Client: My target is a PepSY domain-containing protein from Pseudomonadota, possibly a single domain of it: MAQTQPRHSGQAASASSEPAKDGYNRVMNSKLCTTAPRSEWLPEDEMKLLAQHRGYRIKTFKADGNNCYEIYGFNQLNQIVEAYFDPVTSKLLHQNIAK

The starting binder is a nanobody: QVQLVESGGGLVQAGGSLRLSCAASGLTSSIYAMAWFRRAPGKEREFVAAISRRVEIPYYADSVKGRFTISRDHAKNTVSLQMNSLRPEDTAVYYCAADSRNISLLSIRESDLDYWGQGTRVTVSA

Here is the predicted structure of the unmutated complex.
């Protein structure tokens, strides 16, 4: 069910522990939103304000275990959403919408 | 390690406009944001505006919202402050400052900033 990667996941030999030959596939399969240290993350209050300006109404905000800023709340269409942001760039990386 | 030089100050009539510039040099890759503060005669330095290097989102003091616009130029080592609809109470020395510690721009204070320019004087006559 949860598909986390681009179309062309490697069929590389499972014994290889080296990075995949097409490194972008390995990066796209990563569960981390960022590998940057916390000192480079946008301050949390700036991220909250950015999300509010983008139309989110925030119910909960947290830094999660995958180095994401995670927002539960409502989008501007009043849909319940779970949104995951890159804490360095503020880009929305993934969003789950409840019906 | 970072030097900041302001320019563009001067005398202007109320209702007029001025554009200030701040050029940064030295170890500028360590800068997270640049800001403008001002000191009016007999007052302490106060925040005016700031802009992040990473997310080009401007922040303004309430007293200047809608009248002042902070922007970065293409080189990203220069910020400008376009000041429109100037009032006599905008008279101050304007200082450029730089943040090297990733300080929240929503709560930025004078004491949080590591680098300061020498200031440029703006006088707004009635």
């Amino acid at each position: 069910m949860a598909q986390t990667q681009p179309r062309h996941s490697g069929q590389a030999a499972s014994a290889s522990s080296e990075p995949a030959k097409d490194g972008y596939n390995r990066v796209m399969n990563s569960k981390l939103c960022t590998t940057a240290p916390r000192s480079e993350w946008l301050p949390e209050d700036e991220m909250k304000l950015l999300a509010q300006h983008r139309g989110y109404r925030i119910k909960t905000f947290k830094a999660d275990g995958n180095n994401c800023y995670e927002i539960y709340g409502f989008n501007q269409l009043n849909q319940i959403v779970e949104a995951y942001f890159d804490p360095v760039t503020s880009k929305l990386l993934h969003q789950n919408i409840a019906k | 390690q970072v030097q900041l030089v302001e320019s563009g100050g001067g005398l202007v009539q109320a209702g007029g406009s001025l554009r200030l510039s701040c050029a940064a040099s030295g170890l500028t890759s360590s800068i997270y944001a640049m800001a403008w503060f001002r000191r009016a005669p007999g007052k302490e330095r106060e925040f005016v505006a700031a802009i992040s290097r990473r997310v080009e989102i401007p922040y303004y003091a309430d007293s200047v919202k809608g009248r002042f616009t902070i922007s970065r130029d293409h080189a990203k080592n220069t910020v400008s402050l376009q000041m429109n609809s100037l009032r006599p109470e905008d008279t101050a020395v304007y200082y450029c400052a730089a943040d090297s510690r990733n300080i929240s721009l929503l709560s930025i204070r004078e004491s949080d900033l590591d680098y300061w320019g020498q200031g440029t004087r703006v006088t707004v006559s009635a």

How does it sit on the target?

Consultant: All structures and binding outcomes here come from computation, not measurement. Numbering runs sequentially along each chain, without an antibody scheme.

The binder covers a largely helical patch. In its CDR2, Arg54 hydrogen-bonds to the backbone of target Glu40 and rests against target Leu42. Binder Val55 meets target Leu42 and Leu50, while binder Ile57 and Tyr59 lie against target Leu50 and Leu49, respectively.

In CDR3, Asn102 hydrogen-bonds to the target backbone at Ser39 and Trp41. Binder Ser104 touches target Pro43 and hydrogen-bonds to target Asp45. Binder Leu105 leans on target Glu46 and bonds to it through its own backbone, and binder Leu106 covers target Asp45, Glu46 and Leu49.

Client: Call the best design at any point the parent. If it acquires Pro58Thr, which way does binding move?

Consultant: Sharply downward, the prediction says. Binder Pro58, in CDR2, has no stable target contact, yet the mutant cannot be placed reliably. Contacts don't explain this, though losing proline's rigidity might unsettle this parent's loop.

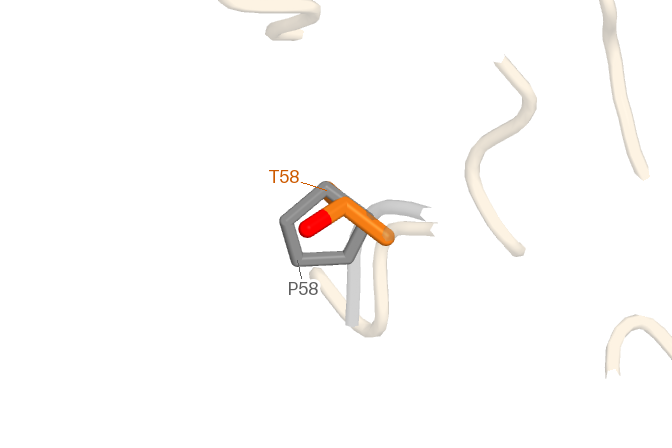
Pro58Thr on the parent's pose, with the old side chain gray and the new one orange; target residues, blue in close-ups, are too distant to appear. Each close-up shows one of several predicted models, with close polar atoms joined by dashes; the text goes by what most predictions agree on, which may be fewer bonds.

Client: How would you classify the effect of Pro58Arg+Asn102Arg+Leu106Phe on binding?

Consultant: Greatly decreased in the prediction, with no dependable pose. Arginine replaces the binder's small amide that bonds to target Ser39 and Trp41, and phenylalanine brings a rigid ring where leucine meets the target helix. The loss can't be assigned to any one of the three mutations.

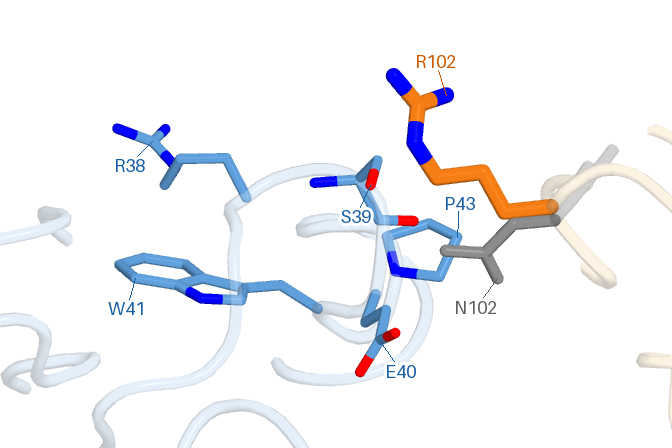
Asn102Arg with target Arg38, Ser39, Glu40, Trp41 and Pro43.

Client: Is binding gained or reduced with Asn102Arg alone?

Consultant: Predicted binding is heavily reduced, and no convincing complex forms. Asparagine can both donate and accept hydrogen bonds at short reach, which suits exposed target backbone. Arginine is probably too long to do that, even though the patch is acidic.

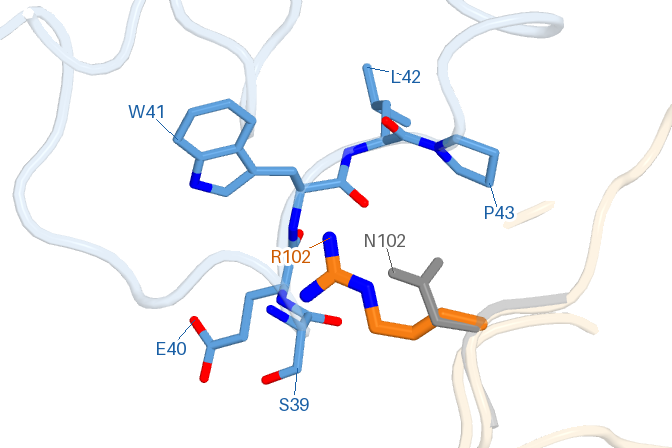
Asn102Arg beside the target stretch from Ser39 to Pro43.

Client: For Ser104Val, what is the direction of any change?

Consultant: Downward: modelled binding deteriorates badly, and the placement becomes uncertain. Valine lacks the hydroxyl that bonds to target Asp45, and its branched side chain may crowd target Pro43.

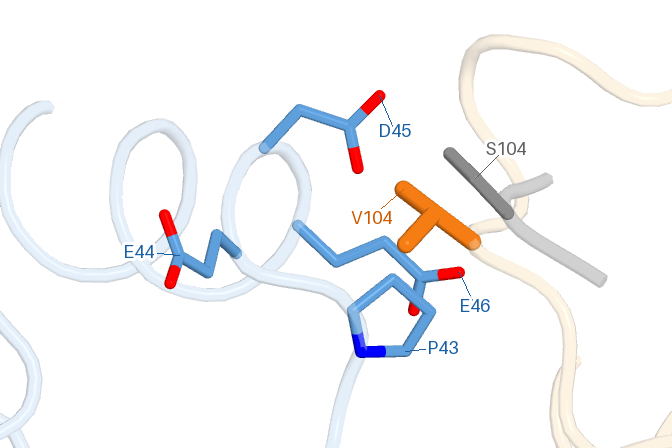
Ser104Val with target Pro43, Glu44, Asp45 and Glu46.

Client: What's the binding outcome of Tyr59Ala+Ser104His+Leu105Lys?

Consultant: A large predicted reduction, without a trustworthy pose. The binder loses its ring against target Leu49, gains bulk beside target Asp45, and trades leucine for lysine at target Glu46. Lysine could in principle pair with that glutamate, but it doesn't rescue this combination.

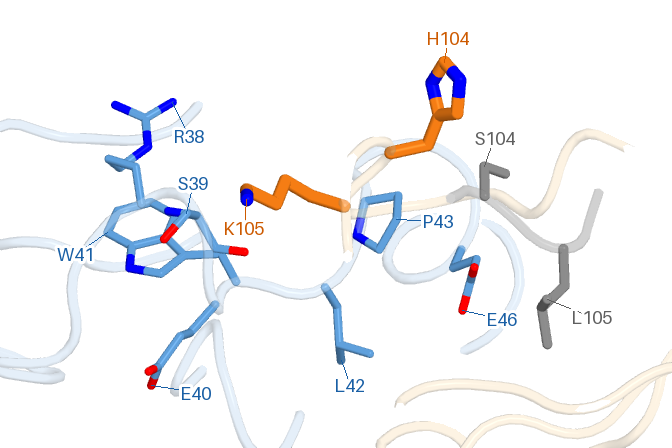
Ser104His+Leu105Lys with target Arg38 through Pro43, and Glu46.

Client: Suppose the parent takes on Arg54Lys+Asn102Ser+Ser104Ile. Where does binding go?

Consultant: Far downward, by the prediction, and the mutant finds no clear seat. All three original side chains hydrogen-bond to the target. Lysine keeps the charge but not arginine's geometry, serine has less reach than asparagine, and isoleucine has no hydroxyl. Any of these could matter.

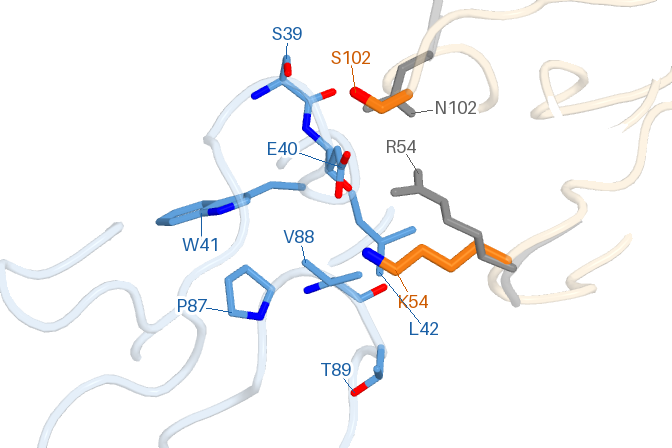
Arg54Lys+Asn102Ser with target Ser39 through Leu42 and Pro87 through Thr89.

Client: Is binding increased, decreased or unchanged by Glu56Val+Asn102Arg+Leu106Phe?

Consultant: Computed binding is much decreased, with the pose unresolved. Binder Glu56 has no lasting target contact, whereas binder Leu106 lies on the helix. Asn102Arg is damaging by itself, so this says little about the other two mutations.

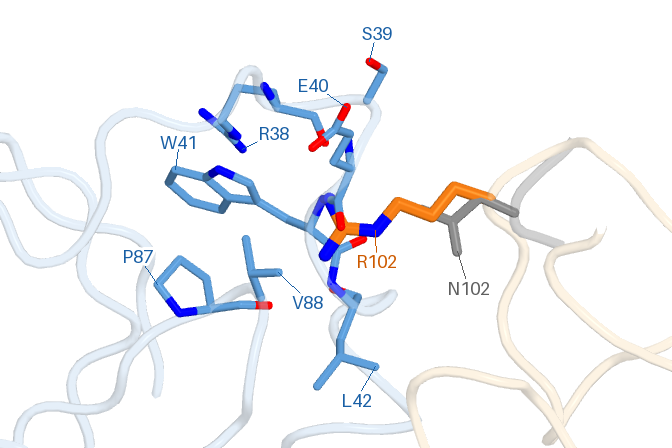
Asn102Arg with target Arg38 through Leu42, Pro87 and Val88.

Client: Does Val55Asn gain binding or reduce it?

Consultant: It is predicted to reduce it severely, leaving no reliable placement. Binder Val55 sits against target Leu42 and Leu50. Asparagine is similar in size but polar, and those leucine side chains offer no hydrogen-bond partner, so burying it is probably costly.

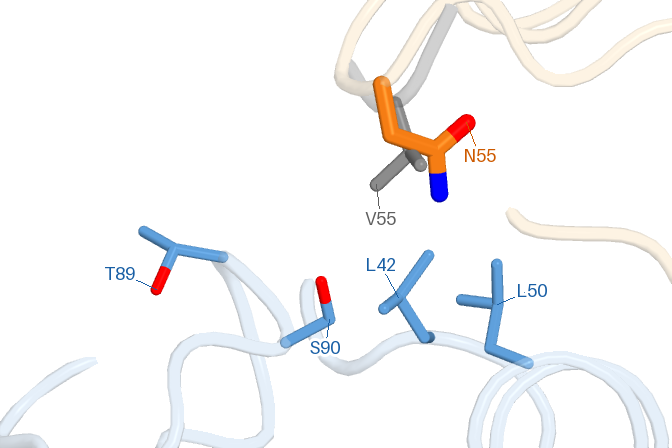
Val55Asn with target Leu42, Leu50, Thr89 and Ser90.

Client: Which direction, if any, for Tyr32Phe+Arg54Tyr+Leu106Ile?

Consultant: Downward: expected binding falls steeply, with no settled pose. Binder Tyr32, in CDR1, only grazes target Ser39 and Glu40. Replacing binder Arg54 removes the group that bonds to the target backbone, and isoleucine at 106 branches differently against the helix. Their effects can't be separated.

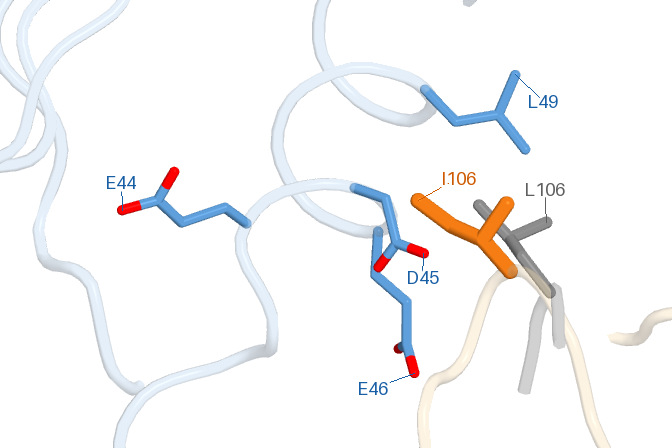
Leu106Ile with target Glu44, Asp45, Glu46 and Leu49.

Client: What comes of Arg54Leu+Val55Leu+Leu105Tyr?

Consultant: A major reduction in modelled binding, and no credible complex. Leucine can't supply arginine's hydrogen bond to target Glu40. The larger side chains at binder positions 55 and 105 may also fit poorly against target Leu42, Leu50 and Glu46.

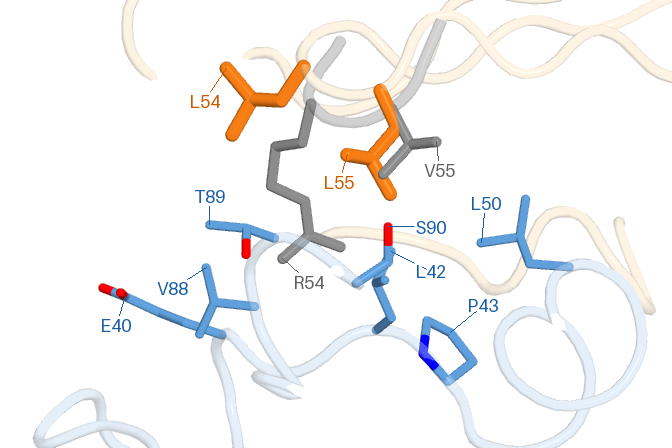
Arg54Leu+Val55Leu with target residues including Glu40, Leu42 and Leu50.

Client: If the parent picks up Ile57Trp, how does binding move?

Consultant: Well downward in the prediction, with the binder's position in doubt. Binder Ile57 rests on target Leu50. Tryptophan is hydrophobic too, so its size and flat shape are the likelier trouble.

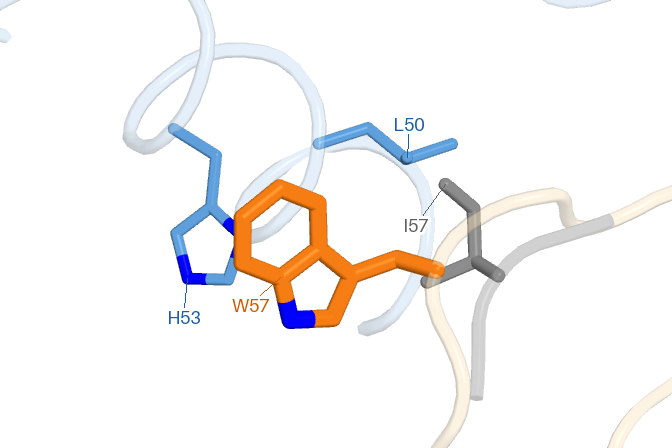
Ile57Trp with target Leu50 and His53.

Client: How do you classify Tyr59Leu+Arg109Lys+Asp112Ser?

Consultant: Predicted binding is increased, and this mutant becomes the parent. Binder Leu59 only brushes target Leu49, where tyrosine makes fuller contact. CDR3 positions 109 and 112 have no consistent target contact before or after. Elsewhere, binder Val55 gains contact with target Glu46, and binder Asn102 with target Pro43. The loops may settle better, but no single mutation can take the credit.

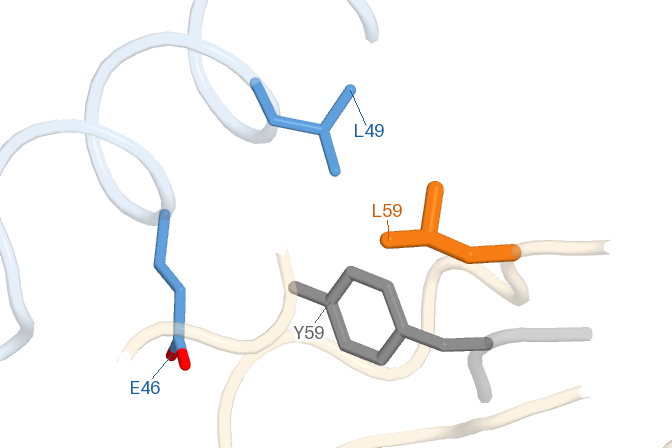
Tyr59Leu with target Glu46 and Leu49.

Client: On that parent, is binding gained or reduced with Arg54Val+Ile57Leu+Asn102Arg?

Consultant: Greatly reduced, as computed, with no dependable pose. In this parent, Arg54 bonds to the target backbone at Glu40 and Val88, which valine's side chain cannot do. Leucine reshapes binder position 57, which touches target Leu49, Leu50 and His53. Asn102Arg again removes the amide that holds target Ser39 and Trp41, and may be enough by itself.

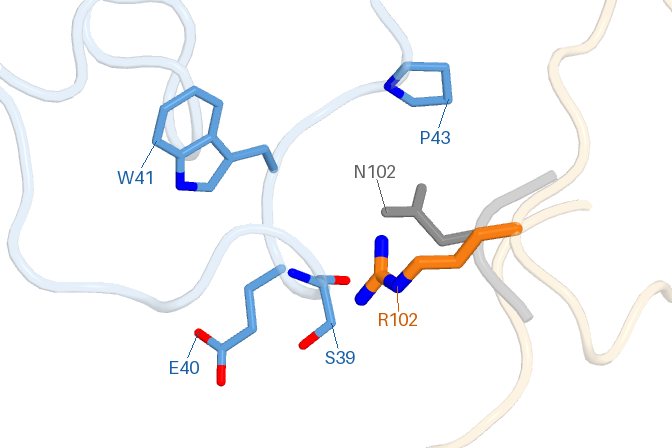
Asn102Arg with target Ser39, Glu40, Trp41 and Pro43.

Client: For Pro58Thr on the current parent, what is the direction of any change?

Consultant: Upward: predicted binding improves greatly, making this the new parent. Binder Thr58, like the proline, has no stable target contact, but the pose shifts. Binder Val55 trades target Glu46 for Leu42, and binder Ile57 trades target His53 for Glu46. Binder Leu105 stops leaning on target Glu46 but keeps its backbone hydrogen bond.

The same mutation harms the starting design, so its effect depends on Tyr59Leu+Arg109Lys+Asp112Ser. Perhaps a freer loop helps only beside the smaller Leu59, though no mutant isolates that pairing.

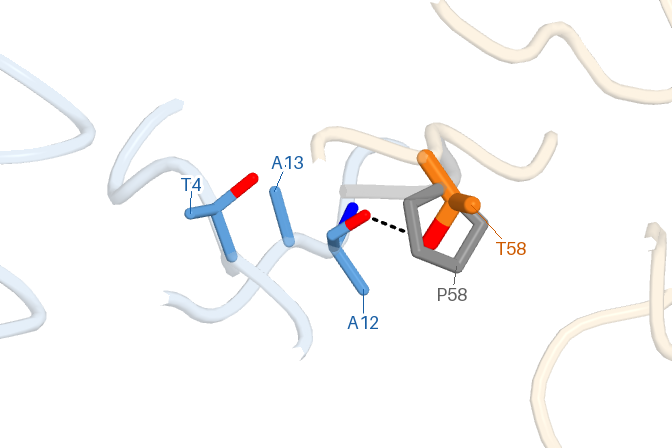
Pro58Thr, with the earlier binder laid onto the mutant's pose, near target Thr4, Ala12 and Ala13.

Client: What's the binding outcome of Asn102Val?

Consultant: A steep predicted reduction, with no secure placement. Valine might still touch target Pro43, but its side chain can't bond to the target backbone at Ser39 and Trp41. Together with the arginine result, this suggests the position needs both compactness and polarity.

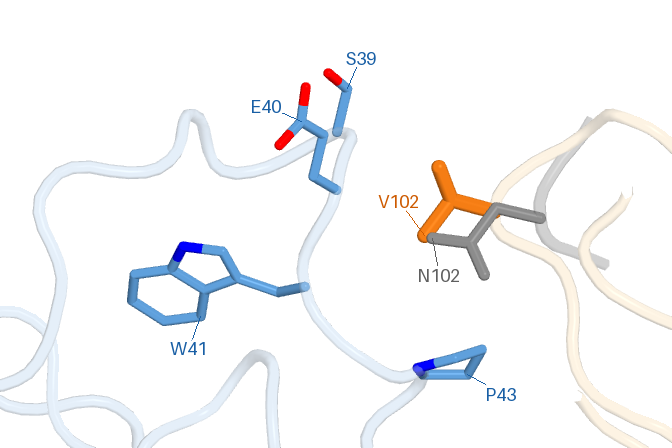
Asn102Val with target Ser39, Glu40, Trp41 and Pro43.

Client: Were the parent to acquire Tyr32Arg, which way would binding move?

Consultant: Far downward, the prediction indicates, and the pose becomes unreliable. Binder Tyr32 only skims target Ser39 and Glu40, so its contacts don't explain so large a loss. The ring may help support the binder's own loops.

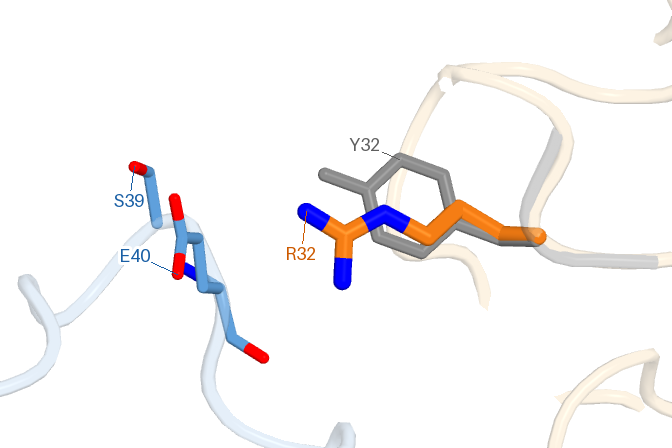
Tyr32Arg with target Ser39 and Glu40.

Client: Which design ranks highest overall?

Consultant: The one carrying Pro58Thr+Tyr59Leu+Arg109Lys+Asp112Ser: QVQLVESGGGLVQAGGSLRLSCAASGLTSSIYAMAWFRRAPGKEREFVAAISRRVEITLYADSVKGRFTISRDHAKNTVSLQMNSLRPEDTAVYYCAADSRNISLLSIKESSLDYWGQGTRVTVSA

Its predicted binding is far better than the starting design's, with moderate confidence in the modelled interface.

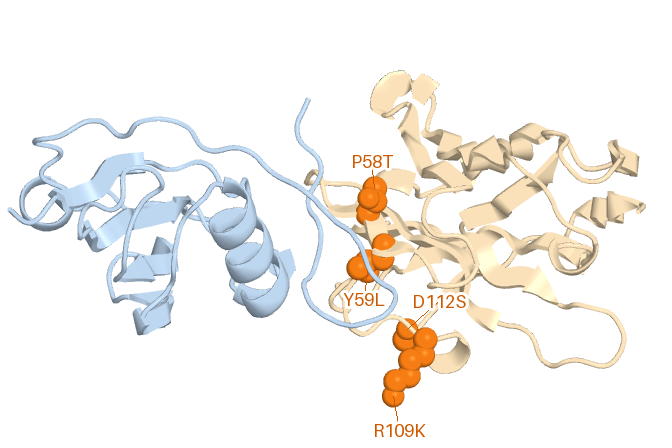
The whole final complex, with the target pale blue, the binder pale orange and the side chains that differ from the start as orange spheres.

Client: So what does this target want from a binder?

Consultant: The predictions favor well-placed hydrogen bonds beside modestly sized hydrophobic side chains. For the bonds, they favor binder Arg54 at the backbone of target Glu40, binder Asn102 at the backbone of target Ser39 and Trp41, and the small hydroxyl of binder Ser104 at target Asp45. The backbone of binder Leu105 holds target Glu46. For packing, they favor aliphatic binder residues, Val55, Ile57 and Leu106, over target Leu42, Leu49 and Leu50. The evidence for binder positions 54, 105 and 106 is less direct, since they change only in combinations.

On the binder, they disfavor arginine or valine at 102, valine at 104, a polar amide at 55, a bulky ring at 57 and arginine at 32. Added positive charge shows no predicted benefit, despite the acidic patch. They favor Thr58 alongside Leu59, Lys109 and Ser112 but not in the starting design, so a residue outside the direct contacts is best judged together with the rest of its sequence.